The target was CheW from Thermosynechococcus, an adaptor of the kind that couples chemoreceptors to the kinase CheA in bacterial chemotaxis. The site was a patch of β-strands and the loops around them, where hydrophobic side chains lie among polar ones.

Target sequence: MLGAAPSLNHGEGRGGTLRDRPQGAPYLRLFVHDQLTALLPMTEIQQVLVIPPQQLTVIPNMAAVVMGLLNFRNRIVWVLDLAQLLHLDPLEVDTPLLTIAVLQTAKGYLGLALKEVRGIIRLPEGAIQSPVGTVSAALVPYLKGCCHLGEELFFILDGAAIAERSYSSVLTVDVG

Starting binder, 64 residues: GEEERRAEIRKGLRNLLRFMKRHPGQRITLEDAENNPEFREFYDTFRKWGPDISQFSFFPEEVQ

In silico complex, binder last:
């Protein structure tokens, strides 16, 4: 019985002619908060880090969503609380480890702190719908769209938009 | 000009990165920011350059 190409799947990937033909683009599934599961295109992710929160340098006079600075490969990278950015309750940081998705953007790197990474989902292009009218107007600028998989609604994050809006309205220091 | 401004910004960020490596996880207070030349230099840099500071990368020997 080799119909599903189980083959050498456990020892060695054998593709048969068509068995490893994934449908759709890959998205990282993010557990941002108990109330929200989001998707982030894998093409926008440089790396996922799991580090002690003590590795962040906290800067005063920043909005609460700004968790601090991280040394990432000898670059200084801002880390934002993704839950707060999406208008949810703050991420709890009294844990031994913090998960950070480091985005690669046109202006460099940006870290998004979140609760958990829950694997990869592939979406066909036609599965993504406009978020207008489905989600609150406040979230729309942060989204590429949304999609339904079964009964669950997923929000497709737009990393470039998140970075642009963060640089223009969140990452400010009020010193006078 | 702009080249001198960018060089000054890069120097400030190098100093901040050195501080972060020597003091992992240190919370910077408002008093630290007002009374410490390293933090004052950072705030001056940030006001002028803005938030997209991750464009600057450093070799390890620069930030020992």
């Amino acid at each position: 019985m080799l119909g599903a190409a189980p083959s050498l799947n456990h020892g060695e990937g054998r593709g048969g002619t068509l068995r490893d033909r994934p449908q759709g683009a890959p998205y990282l599934r993010l557990f941002v908060h108990d109330q929200l599961t989001a998707l982030l295109p894998m093409t926008e992710i440089q790396q996922v880090l799991v580090i002690p929160p003590q590795q962040l340098t906290v800067i005063p006079n920043m909005a609460a969503v700004v968790m601090g600075l991280l040394n990432f490969r000898n670059r200084i990278v801002w880390v934002l609380d993704l839950a707060q950015l999406l208008h949810l309750d703050p991420l709890e940081v009294d844990t031994p480890l913090l998960t950070i998705a480091v985005l690669q953007t046109a202006k460099g790197y940006l870290g998004l702190a979140l609760k958990e990474v829950r694997g990869i989902i592939r979406l066909p292009e036609g599965a993504i719908q406009s978020p207008v009218g489905t989600v609150s107007a406040a979230l729309v600028p942060y989204l590429k769209g949304c999609c339904h998989l079964g009964e669950e609604l997923f929000f497709i994050l737009d990393g470039a938009a998140i970075a642009e809006r963060s640089y223009s309205s969140v990452l400010t220091v009020d010193v006078g | 000009g702009e080249e001198e401004r960018r060089a000054e910004i890069r120097k400030g960020l190098r100093n901040l990165l050195r501080f972060m490596k020597r003091h992992p996880g240190q919370r910077i207070t408002l008093e630290d920011a007002e009374n410490n030349p390293e933090f004052r230099e950072f705030y001056d840099t940030f006001r002028k350059w803005g938030p997209d500071i991750s464009q600057f990368s450093f070799f390890p020997e620069e930030v020992q």

Every structure and effect on binding described here is a computed estimate, presumably reasonable but not measured. At the start, the binder's first helix lay against target Asn71, Asn74 and Ile76, and the following loop and second helix met target Val58, Pro60 and Asn61. The third helix reached from target Ile59 to Trp78. Each mutant was made from the running best and compared with it.

The first mutant, Q55V, changed a glutamine in the loop after the third helix that only grazed target Lys107. Applied to the starting binder, it was predicted to strongly disfavor binding. No reliable pose emerged, and so slight a contact does not explain the loss. A β-branched valine may have restricted the shape of the loop.

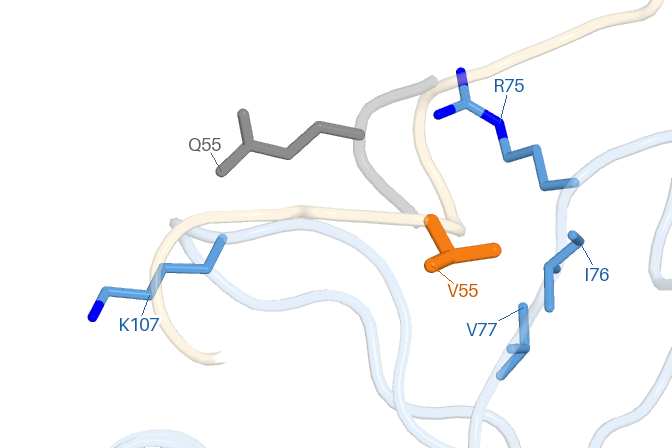
Q55V near target Arg75, Ile76, Val77 and Lys107, with the old side chain gray, the new one orange and target residues blue. Dashes in these pictures mark polar contacts in a single prediction; some don't hold up in repeat predictions, and the text doesn't count them.

In I28M/Y43W, the loop isoleucine had rested on target Pro60 and shared a backbone hydrogen bond with target Val58, while the third-helix tyrosine had covered target Ile59 and Pro60. Predicted affinity fell far below that of the running best. The binder could not be placed with confidence. A longer or bulkier side chain may have crowded this target loop, but neither mutation was tested alone.

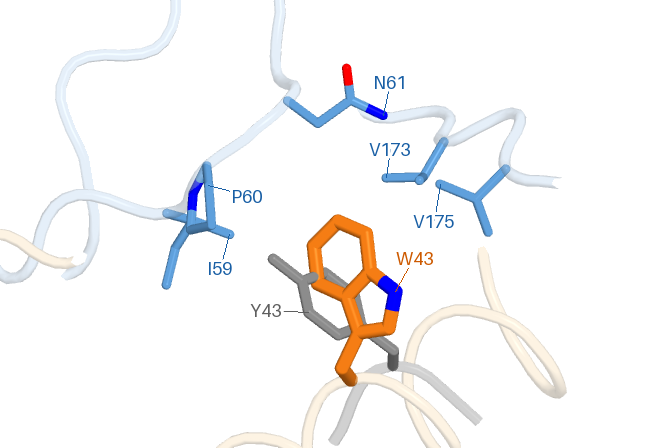
Y43W with target Ile59, Pro60, Asn61, Val173 and Val175.

K21Q replaced a first-helix lysine that brushed target Asn71 and Asn74. Bearing this substitution, the binder was predicted to bind less strongly. Its position on the target became uncertain, so the contacts cannot tell us whether the missing charge or the shorter reach mattered.

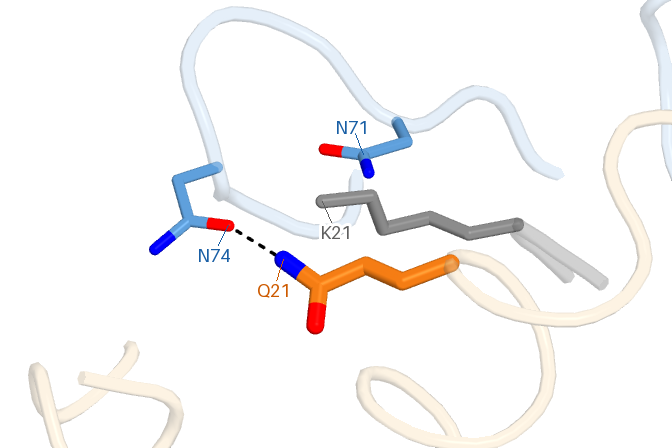
K21Q beside target Asn71 and Asn74.

F46G removed a third-helix ring that lay against target Met62 and Trp78. In the running best, this mutation was computed to weigh heavily against binding. There was no dependable pose to inspect. Glycine both removes the side chain and loosens a helix, and either could have contributed.

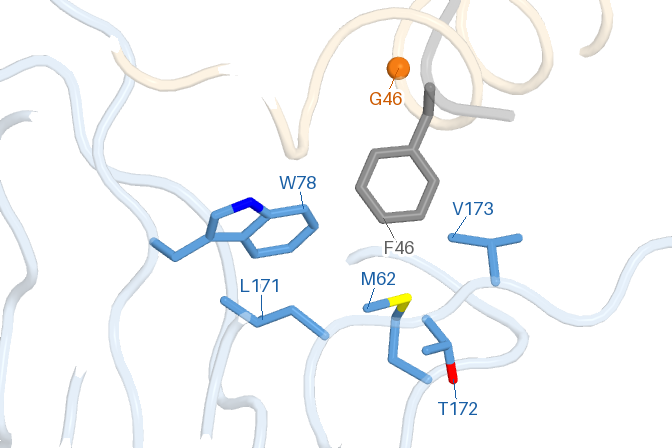
F46G among target Met62, Trp78, Leu171 and Val173.

L13A/F42V trimmed a first-helix leucine that just reached target Ile76 and a third-helix phenylalanine that sat on target Ile59. Predicted affinity showed a large improvement, and this mutant became the running best. Both new side chains made only faint contact with the same partners. Binder Met20 also left target Ile76, and binder Ser54 lost its hydrogen bond to the backbone of target Tyr109. These losses do not explain a gain. Perhaps the helices settled better with less bulk, though the credit belongs to the pair.

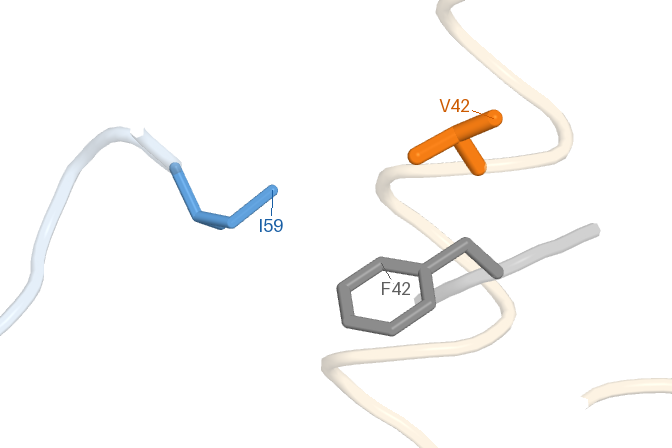
F42V next to target Ile59.

A13V then enlarged the new alanine, which lay at the edge of contact with target Ile76. With valine there, the binder was expected to hold the target less tightly. That contact stayed marginal, while binder Ile28 picked up target Thr57 and binder Pro51 traded target Tyr167 for Thr172. Valine suits a helix less well than alanine, which may have altered how the binder sat.

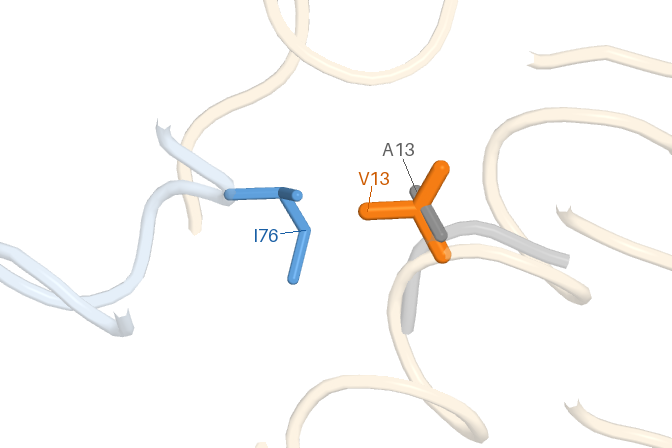
A13V next to target Ile76.

Q26K/R47K changed a loop glutamine whose backbone was hydrogen-bonded to that of target Val58, and a third-helix arginine that skimmed target Val173 and Val175. Applied to the running best, the pair was predicted to be about neutral for binding, and it was not kept. Binder Lys26 retained the backbone bond, which needs no particular side chain, and binder Lys47 lay more closely against the two valines, with no evident net benefit.

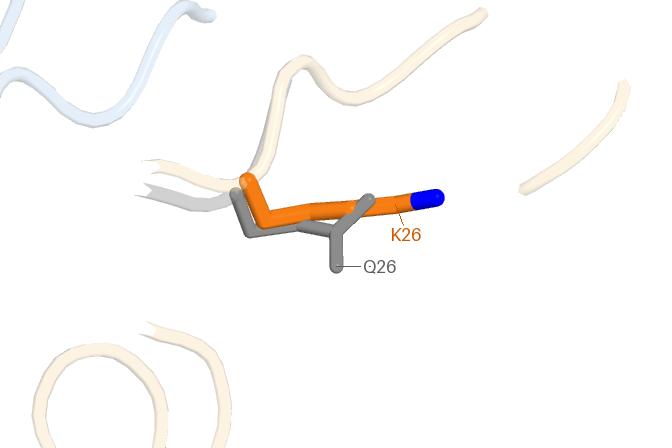
The Q26K mutation in the binder.

T29W/L30Y put two aromatic residues where the second helix begins. The threonine had lightly touched target Pro60, and the leucine had nestled against target Pro60 and Asn61. Computed affinity declined steeply from the running best. No trustworthy pose was found. There may be little room for large rings against this loop, although either mutation could have been responsible.

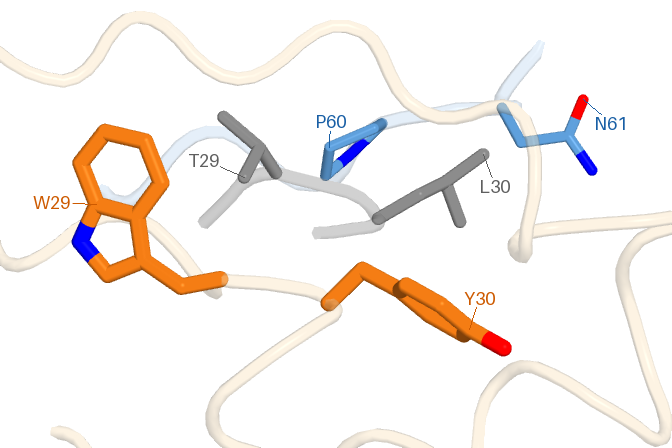
T29W and L30Y beside target Pro60 and Asn61.

I53G/S54P altered the end of the third helix. The isoleucine had pressed on target Ile76 and Trp78, and the serine had made glancing contacts with those residues, the target's Lys107 to Tyr109 stretch and its Tyr167. Carrying both substitutions, the binder was predicted to bind far less strongly. It had no well-defined placement. Losing a hydrophobic contact and putting a flexible glycine beside a rigid proline could each have disturbed this corner.

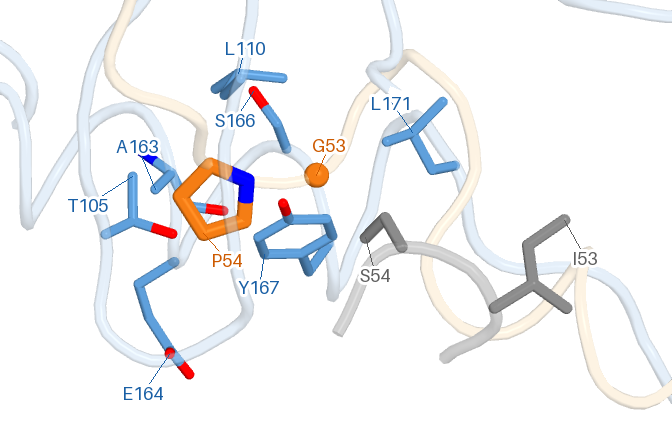
I53G and S54P with target residues including Thr105, Leu110, Tyr167 and Leu171.

F59T replaced a phenylalanine in the binder's C-terminal loop that scarcely met target Asn74. Introduced into the running best, it was predicted to favor binding, and it was carried forward. The threonine touched that asparagine just as lightly, so the contacts offer no explanation. A small polar residue may simply suit a position where a large hydrophobic ring had little target surface to cover.

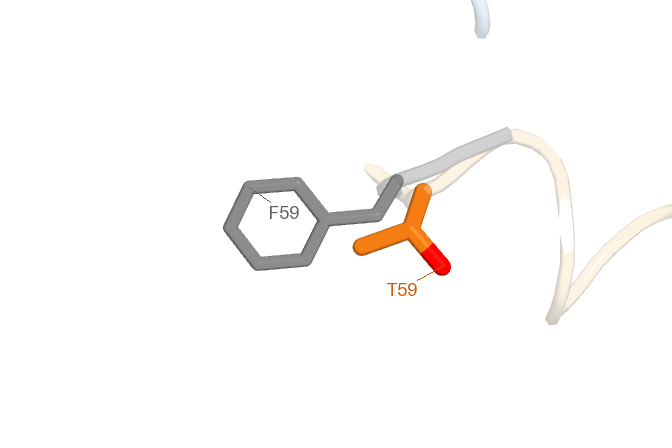
The F59T mutation in the binder.

L17W/F56S enlarged a first-helix leucine seated against target Asn71, Asn74 and Ile76, and shrank a loop phenylalanine that grazed target Asn74 and Arg75. The prediction was a large drop in affinity from the running best. The model gave no convincing pose. Tryptophan may have been too large for the leucine's place, but the loss of the phenylalanine cannot be ruled out as a cause.

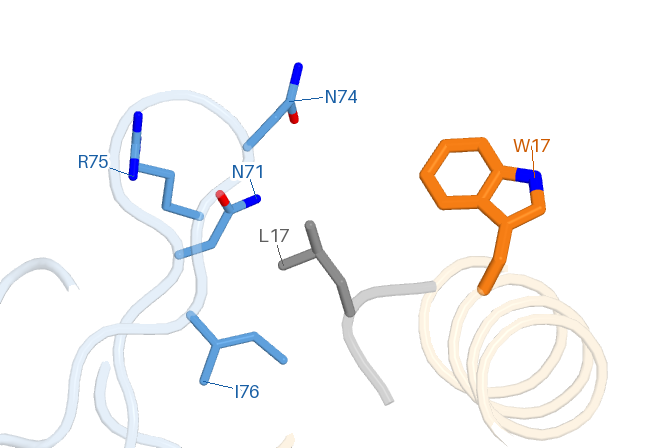
L17W among target Asn71, Asn74, Arg75 and Ile76.

In P51K/S54P, the third-helix proline had rested on target Tyr167 and Leu171. The serine, in the current running best, had hydrogen bonds to target Tyr167 and the backbone of target Lys107. With these substitutions, the binder was modelled as binding much more weakly. The pose shifted, binder Lys51 found no stable partner, and binder Pro54 only brushed target Tyr167. New contacts formed elsewhere, including binder Phe56 on target Lys107, but others went, including the hydrogen bond from the backbone of binder Gly50 to target Trp78. Proline cannot donate hydrogen bonds as serine does, and lysine is a poor match for a hydrophobic patch, so both may have contributed.

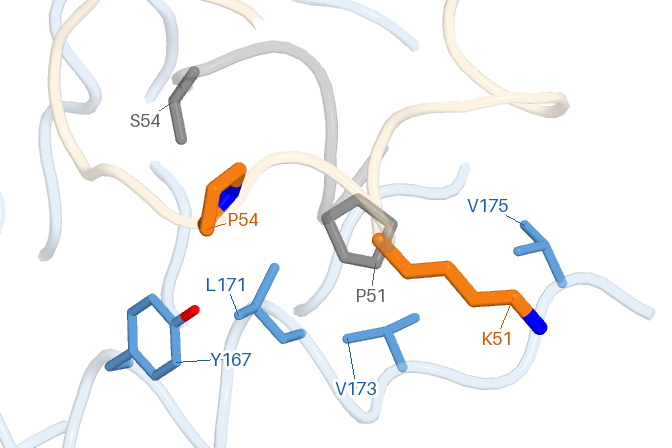
P51K and S54P with target Tyr167, Leu171, Val173 and Val175.

L17R put a charged side chain in place of the leucine lying on target Asn71, Asn74 and Ile76. Applied to the running best, it was computed to disfavor binding severely. Yet the arginine still lay against those residues, and it added hydrogen bonds to target Asn71 and the backbones of target Arg73 and Arg75. Those bonds may not have repaid the cost of stripping water from a charge, particularly along a stretch of target with arginines of its own.

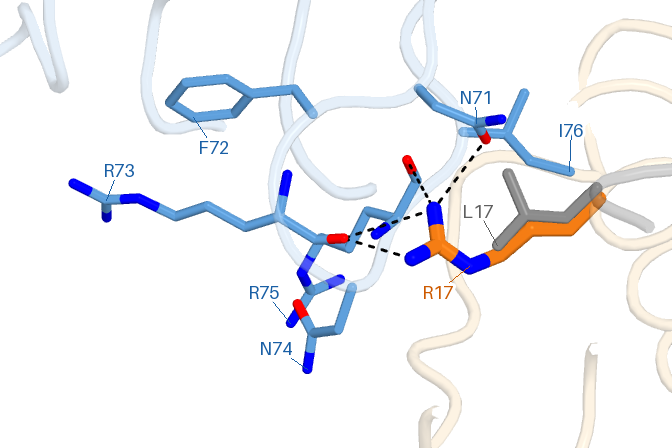
L17R along the target segment from Asn71 to Ile76.

M20L/I53V made two conservative changes. The first-helix methionine had spanned target Thr57, Leu69, Leu70 and Asn71, and the isoleucine had bridged target Ile76 and Trp78. Predicted affinity declined from the running best. Binder Leu20 no longer reached target Leu70, and binder Val53 lost target Trp78. Gains elsewhere, such as binder Tyr43 on target Ile59, apparently did not make up for the shorter side chains, whose separate effects are unknown.

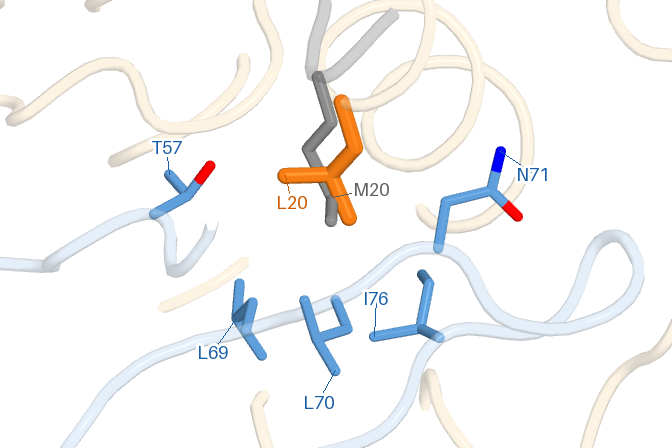
M20L among target Thr57, Leu69, Leu70, Asn71 and Ile76.

F46D put an acid in place of the phenylalanine, which by now touched target Ile59, Met62, Trp78 and Val173. Bearing this substitution, the binder was predicted to bind about as strongly as before, and the running best stayed as it was. The aspartate made no lasting contact with the target, while binder Leu17 gained one with target Arg75. The ring therefore seemed to contribute little overall. The earlier glycine result may have owed more to a loosened helix, though it came in a different background.

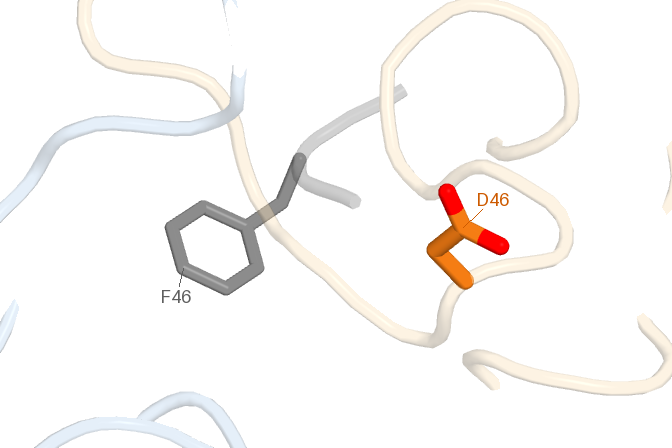
The F46D mutation in the binder.

F46L exchanged the same ring, with the same contacts, for a smaller aliphatic side chain. In the running best, it was predicted to favor binding, and this mutant took over. The leucine kept target Ile59 and Trp78 and reached Leu69, giving up Met62 and Val173. Binder Ser54 gained a hydrogen bond to the backbone of target Ile76, and binder Arg47 lost target Val175. Leucine favors helices, and it probably fitted this hydrophobic surface more comfortably than the rigid ring, while offering packing that aspartate could not.

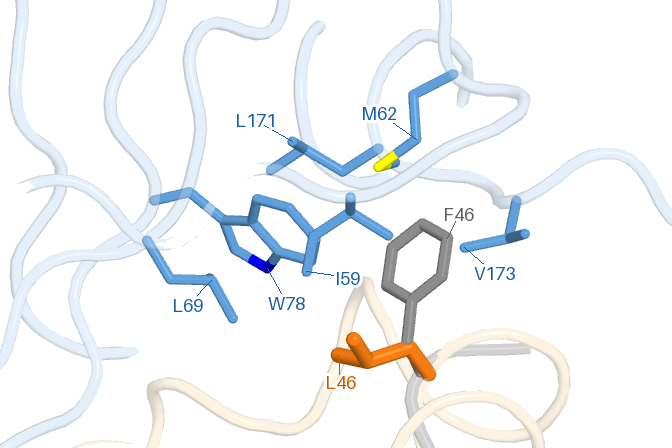
F46L among target residues including Ile59, Met62, Leu69 and Trp78.

In R27E/I53N, the loop arginine had leaned on target Val58, and the third-helix isoleucine on target Ile76 and Trp78. Computed affinity fell far below that of the running best. No reliable pose remained. A polar asparagine would probably be ill suited to that hydrophobic pair, but the charge reversal may also have mattered.

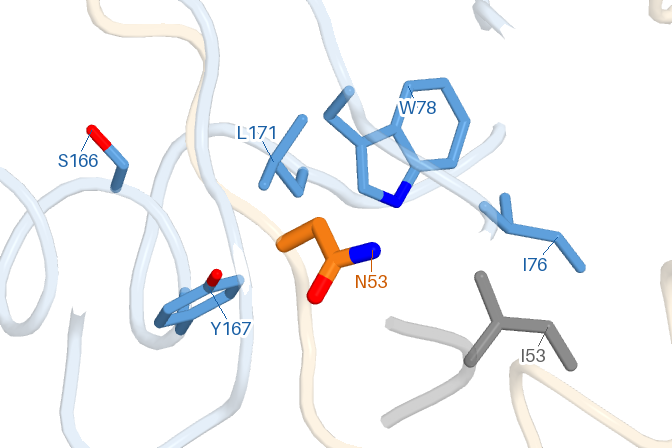
I53N with target Ile76, Trp78, Ser166, Tyr167 and Leu171.

Q55V was tried again, now in a running best whose glutamine shared a backbone hydrogen bond with target Lys107. Bearing this substitution, the binder was predicted to bind less strongly, and the mutation was not kept. The valine lay against that lysine, but the backbone bond was gone. Both results with this mutation fit the idea that a β-branched residue pushes the loop away from its preferred shape.

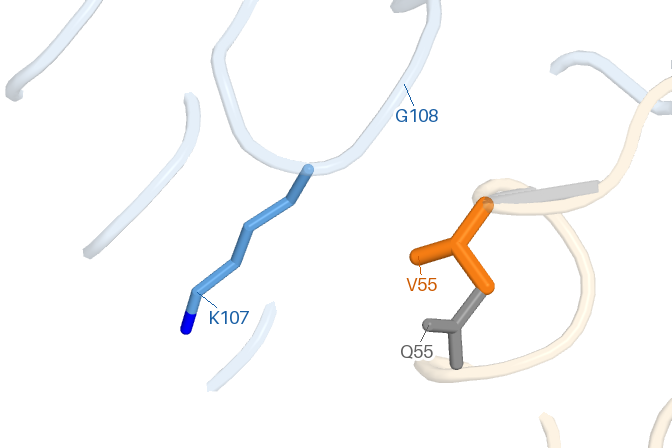
Q55V beside target Lys107 and Gly108.

The best design of the series carried L13A/F42V/F46L/F59T. It had a confidently modelled interface and was predicted to bind far better than the start.

Its sequence: GEEERRAEIRKGARNLLRFMKRHPGQRITLEDAENNPEFREVYDTLRKWGPDISQFSFTPEEVQ

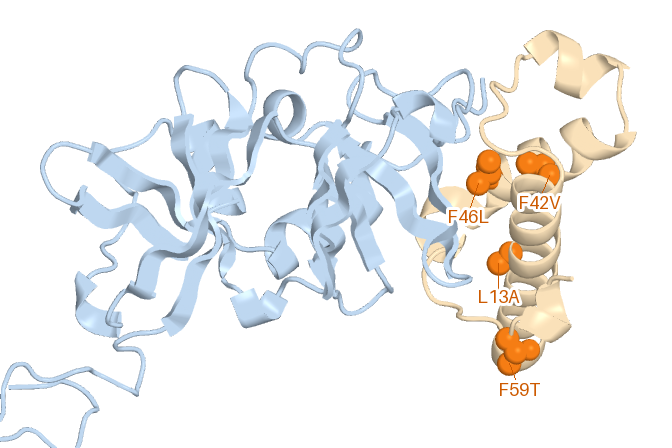
The whole final complex, with the target pale blue, the binder pale orange and side chains that differ from the start as orange spheres.

Taken together, the predictions favor medium-sized hydrophobic side chains over the target's Ile59, Leu69, Ile76 and Trp78 and their neighbors. The binder supplied these with Leu16, Leu17 and Met20 on the first helix and Leu46 and Ile53 on the third. Around them, binder Ile28, Leu30 and Tyr43 enclosed target Pro60, and binder Pro51 rested on target Tyr167 and Leu171. Much of the polar recognition ran through the backbone, from binder Gln26 and Ile28 to target Val58, binder Gly50 to target Trp78, binder Gln55 to target Lys107, and binder Phe58 to target Asn74. Binder Asp52 added a salt bridge to target Lys107.

The predictions also favor less bulk at several binder positions: alanine at 13 together with valine at 42, leucine at 46 and threonine at 59. They disfavor valine at 13 or 55, arginine at 17 despite its extra hydrogen bonds, glutamine at 21 and glycine at 46. On the weaker evidence of paired mutations, they also argue against larger residues around target Pro60, smaller or polar replacements for binder Ile53, and proline in place of binder Ser54.